The target is the phage ABA sandwich domain-containing protein from Brucella.

Target sequence: MTLIDRLSKLDGSNRRLDHEMHILFFVPDDKRDTVEWNHFGSYSWSPSPDHVMIDKVPAYTASVDAAIALAERVLPGWVFDNVGQDYEGFPGGYKSFGWTVEMVNGKRVQGQAPTLPMAICIAILRAKEVSHGE

Starting binder: SDDDLKRVEVAIFDDDGDEIERFTIEVPKSIAARKNRKDLLEEVFDALEDEGVEDWGRMSLEIIID

Modelled complex:
Amino acid sequence: MTLIDRLSKLDGSNRRLDHEMHILFFVPDDKRDTVEWNHFGSYSWSPSPDHVMIDKVPAYTASVDAAIALAERVLPGWVFDNVGQDYEGFPGGYKSFGWTVEMVNGKRVQGQAPTLPMAICIAILRAKEVSHGE
Amino acid sequence: SDDDLKRVEVAIFDDDGDEIERFTIEVPKSIAARKNRKDLLEEVFDALEDEGVEDWGRMSLEIIID
Repeated sequence: MTLIDRLSKLDGSNRRLDHEMHILFFVPDDKRDTVEWNHFGSYSWSPSPDHVMIDKVPAYTASVDAAIALAERVLPGWVFDNVGQDYEGFPGGYKSFGWTVEMVNGKRVQGQAPTLPMAICIAILRAKEVSHGE
Repeated sequence: SDDDLKRVEVAIFDDDGDEIERFTIEVPKSIAARKNRKDLLEEVFDALEDEGVEDWGRMSLEIIID
């Protein structure tokens, strides 16, 4: 199950997903096998056998500022084209307000979620997928 | 003996990447081995609590196994 699939099933922020996104973007691919989850809800990783890092992970799914900062760090050339509340995309007309975020850089991706930071996170992950970063 | 101690350094960094605290613990060599990483981390976390670092879950840490 992809991070996008997991985010799309949540009604609110999730620290585990914040950490998993951070690993995806910031732990080198050849060091992903050193990632170990601890009992306190975070992870460690090792750049070398005698070093262990524990990263501070921003609250990407809870904070608009953190989500935007992530986009700026990992998606050079992408811009936010549209950000708004959108209940017109919800079937039946009985759902609460949701957020739609569109990002563009030659290609267009969309994130939609009950909260703005989660919509941004979904858009970021989709932009990564279309940017050849699977 | 085979119970030799290994020095483990812990550095704690704030949001700006500045080191705010550094300390050393000594652990049995067996605890420092890669296969026992979870046990090592528990010793480090206990030491952080003993040092009075209450927000360590919101901080970057570097752990150096000498």

All structures and outcomes here are model predictions, and none has been tested experimentally.

Model output for R37Y+E42M+L61E indicates severely impaired binding, and the starting binder remains the running best. No reliable complex is predicted. Originally, binder loop residue R37 touches target E36 and V52 and hydrogen-bonds to S46, while helical E42 only grazes target H39. Binder strand residue L61 pairs backbones with target I54 and packs against it, so a charge here may be costly.

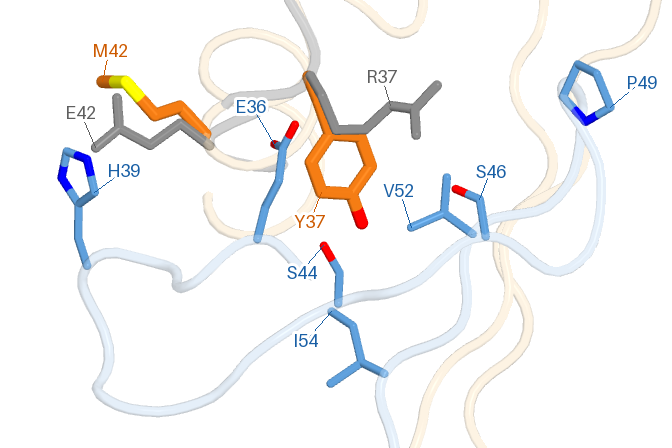
R37Y+E42M overlaid on the earlier pose near target E36, H39, S46 and V52, with old side chains gray, new ones orange and target residues blue. Here and below, any dashes link polar atoms that lie close in one sampled model; the text counts only contacts that most of the models share.

Variant L61S+E62I+I63A is predicted to be strongly affinity-lowering and is discarded. These binder strand residues originally meet target I54, H51 and M53, and V52, respectively. The variant has no convincing pose, perhaps because serine and alanine remove nonpolar bulk that supports the strand pairing.

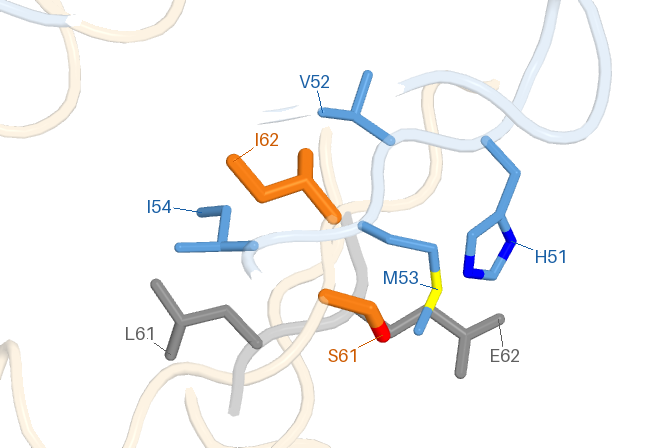
E62I+L61S beside target H51, V52, M53 and I54.

Relative to the running best, R58S+E62R barely alters the predicted association and is not retained. Binder loop position 58 grazes target K56 with either side chain. R62 keeps the packing on target M53 but loses glutamate's contacts with H51, including a hydrogen bond, suggesting that these are dispensable.

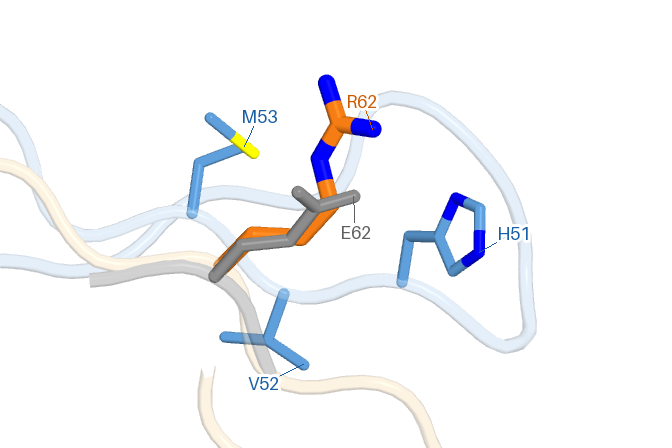
E62R beside target H51, V52 and M53.

Predicted affinity after D15L+F45M+M59L stands far below that of the running best. Leucine cannot form the salt bridge from binder loop residue D15 to target K56, and methionine replaces a helix-borne ring lying against target F40 and I54. Binder M59 is peripheral. Either loss could explain why this rejected candidate finds no dependable pose.

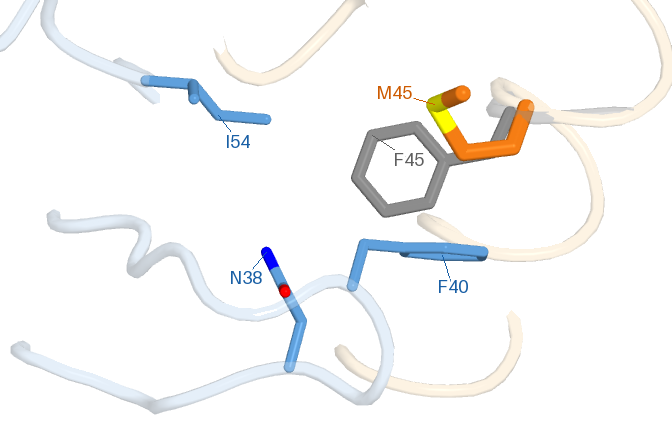
F45M near target N38, F40 and I54.

Model output for K38M indicates improved binding, and this candidate becomes the running best. Lysine on the binder helix has no stable target contact, whereas methionine packs against target N38 and H39, plausibly because an uncharged chain settles there more easily. Binder R37 also exchanges its hydrogen bond to target S46 for bonds to E36 and P49.

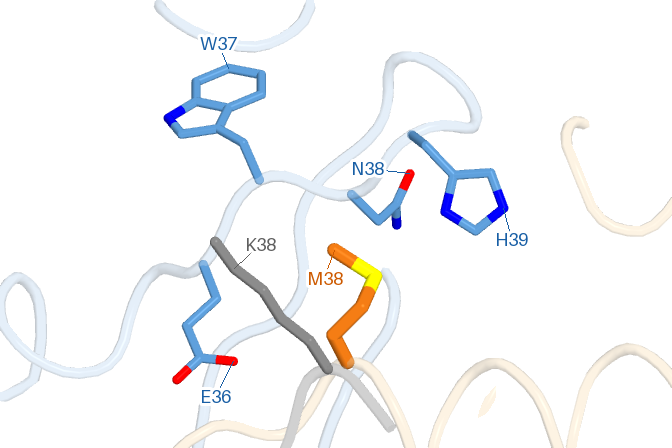
K38M beside target E36, W37, N38 and H39.

Variant R37Q+M59K+I63Y is modelled as strongly affinity-lowering and is dropped. It replaces the arginine reaching target E36, P49 and V52, adds charge at marginal binder position 59, and puts a large ring where binder I63 pairs with target V52. With no trustworthy pose, the cause remains unresolved.

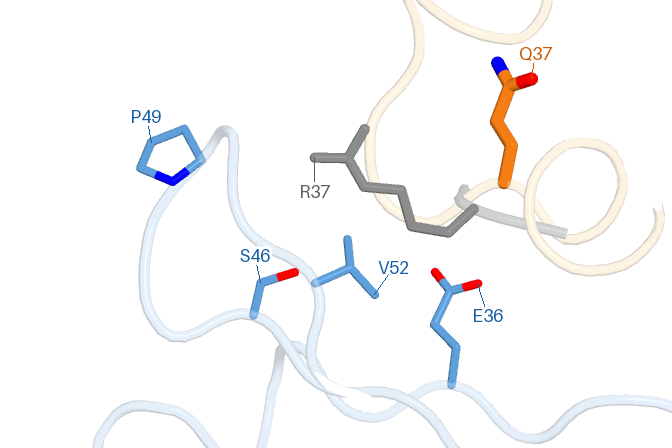
R37Q near target E36, S46, P49 and V52.

Relative to the running best, E42S+F45L+L61F greatly weakens the predicted association and is rejected. Binder F61 preserves the pairing and packing with target I54, but L45 loses I54 and only brushes F40, and S42 has no lasting contact. The pose shifts and binder R37 loses its bond to target E36. Moving aromatic bulk from helix to strand may spoil the fit.

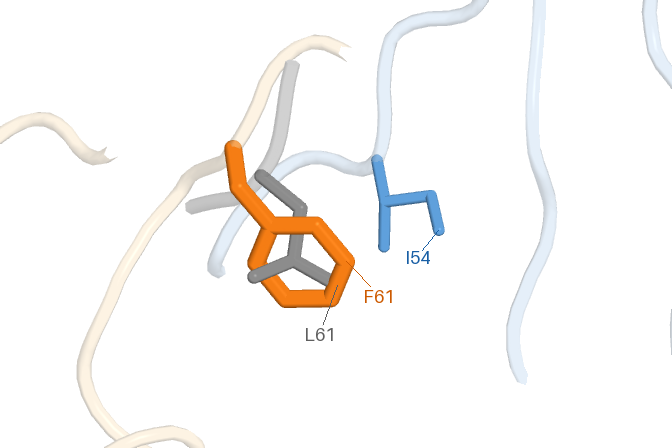
L61F beside target I54.

Predicted affinity after R58L stands about level with that of the running best, which is retained. Both binder side chains merely skim target K56, so added hydrophobicity appears to offer little here.

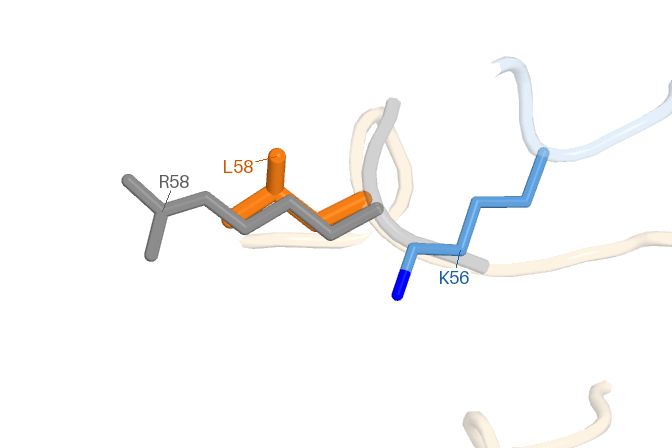
R58L near target K56.

Model output for L41I+R58D indicates improved binding, and both edits are carried forward. Binder helix position 41 still packs on target I54, while D58 now sits against K56, where a negative charge should suit the lysine. Binder R37 regains its bond to target S46 but loses E36, and D15 packs less against K56. Neither edit is tested alone.

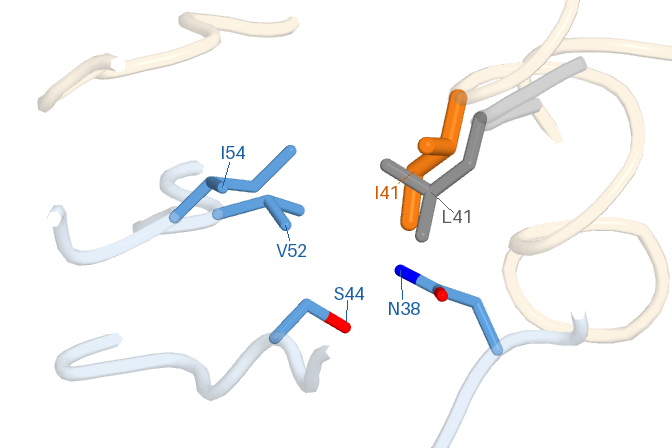
L41I among target N38, S44, V52 and I54.

Variant D15N+L61D is predicted to be strongly affinity-lowering and is set aside. Binder N15 lacks the charge for a salt bridge with target K56, and D61 places a carboxylate, also a poor strand former, where leucine covers target I54. Both could contribute to the absence of a credible complex.

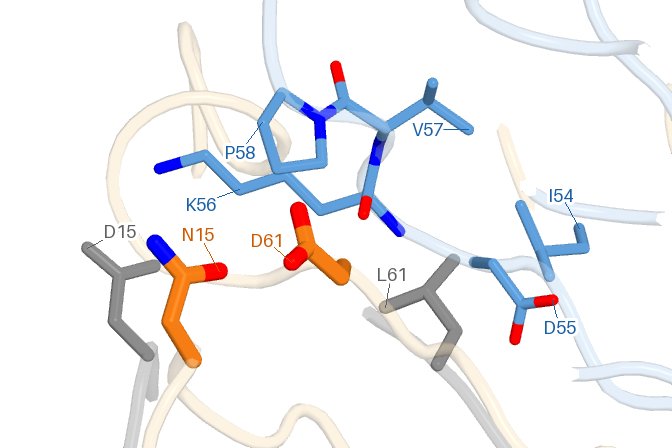
L61D+D15N overlaid on the earlier pose near target I54, D55 and K56.

Relative to the running best, N36S+R37H+M38K strengthens the predicted association and takes its place. Binder loop residue S36 hydrogen-bonds to target E36, which asparagine does not steadily reach. Binder H37 keeps the packing on target V52 and trades the S46 bond for a backbone bond to E36. Restored binder K38 gives up methionine's packing, and bonds from binder E42 and S60 also disappear. Better anchoring at E36 may outweigh these losses.

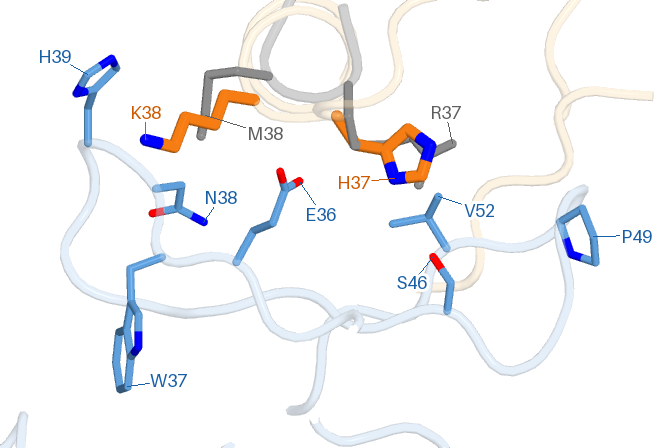
R37H+M38K near target E36, N38, H39, S46 and V52.

Predicted affinity after I20V+S36P+D66H stands below that of the running best, so none is kept. Binder strand position 20 stays clear of the target. P36 touches target E36 but cannot donate serine's hydrogen bond, and terminal H66 loses the contact with target D50. Packing by binder I41, E42 and D58 also lapses, and gains at S60 and I63 apparently do not compensate.

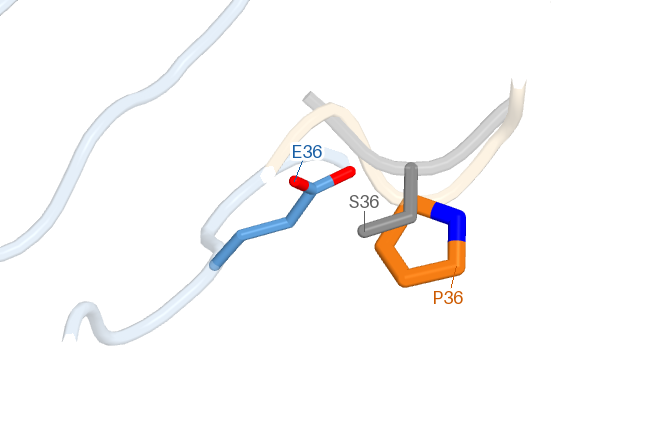
S36P beside target E36.

Model output for F45Y indicates essentially unaltered binding, and phenylalanine is retained. Tyrosine covers the same target residues, F40 and I54, and binder S60 regains a hydrogen bond to the target K56 backbone. The ring seems to matter more than the added hydroxyl.

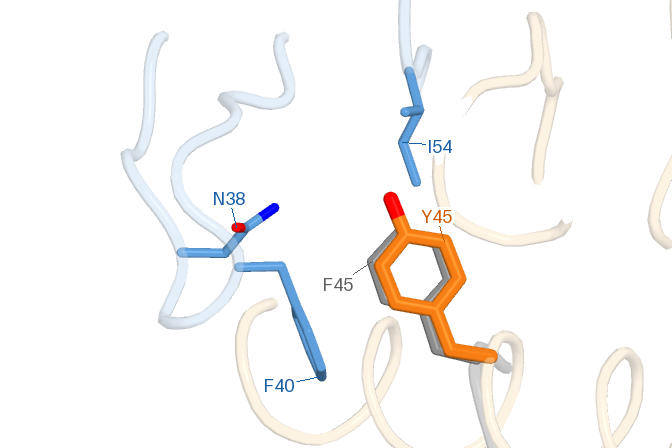
F45Y near target N38, F40 and I54.

Variant D15E is modelled as affinity-lowering and is not adopted. The charge is conserved, yet the salt bridge to target K56 disappears, as does packing on that lysine by binder D58, although S60 recovers its hydrogen bond. One extra methylene probably misplaces the carboxylate.

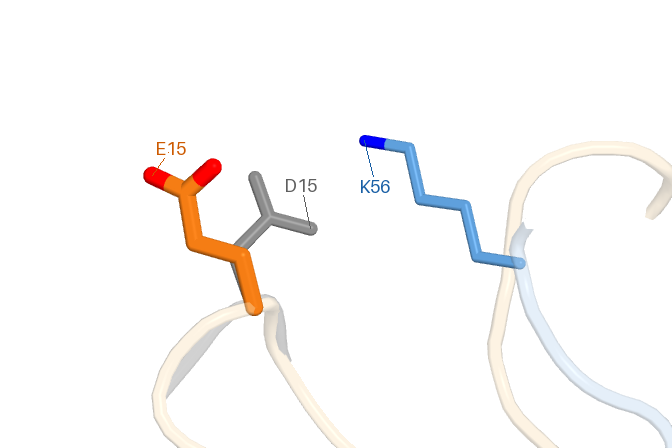
D15E near target K56.

Relative to the running best, D15E+I41L+M59Q weakens the predicted association and is discarded. Binder L41 still packs on target I54, and Q59 stays peripheral. The D15 salt bridge and D58 packing with target K56 are again lost, so D15E may suffice to explain the decline.

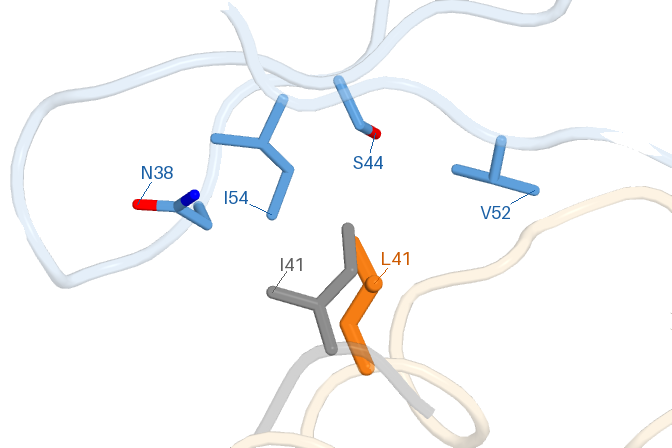
I41L among target N38, S44, V52 and I54.

Predicted affinity after I63H stands far below that of the running best, and isoleucine stays. Binder position 63 now pairs backbones with target D50 instead of V52. Binder L61 loses its pairing with I54, D15 its salt bridge, and W56 its packing on target F40. A nonpolar, beta-branched residue here probably holds the strands in register.

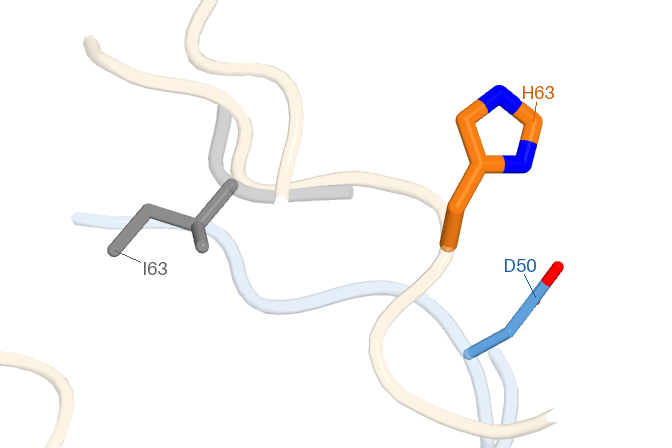
I63H near target D50, with the old binder overlaid on the new pose.

Model output for S36P+E42Q indicates impaired binding, and neither edit is kept. Binder P36 again replaces the hydrogen bond to target E36 with simple packing. Binder Q42 only grazes target H39 and F40, whereas glutamate rests against F40. Both changes may contribute.

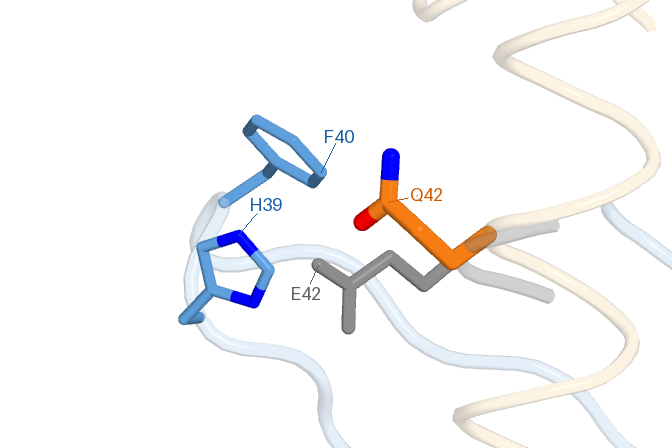
E42Q near target H39 and F40.

The best design overall carries N36S+R37H+L41I+R58D. It has a confidently modelled interface and is predicted to bind far better than the starting binder.

Final binder: SDDDLKRVEVAIFDDDGDEIERFTIEVPKSIAARKSHKDLIEEVFDALEDEGVEDWGDMSLEIIID

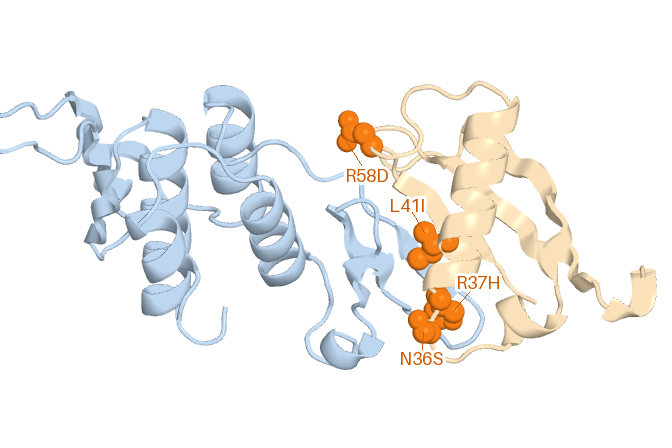
The final complex, with the target pale blue, the binder pale orange and side chains that differ from the start as orange spheres.

The predictions favor a binder strand whose positions 61, 63 and 65 pair with the backbones of target I54, V52 and D50. Leucine suits 61 and isoleucine 63. Every candidate altering either fares far worse, although only I63H is isolated. Binder position 62, over target H51 and M53, appears more permissive.

Target F40 and I54 form a nonpolar patch served by an aromatic residue at binder 45, either phenylalanine or tyrosine, and an aliphatic one at 41, with W56 and E42 also covering F40. At the flanks, the predictions favor aspartate at binder 15, and possibly 58, facing target K56, and a hydrogen-bond donor such as serine at 36, alongside H37, facing target E36. Methionine at binder 38 helps in one context but is not required. Changes to avoid are lengthening D15 and placing histidine at 63 and, on evidence from combined edits, proline at 36, a nonaromatic residue at 45, or small, charged or aromatic residues at 61.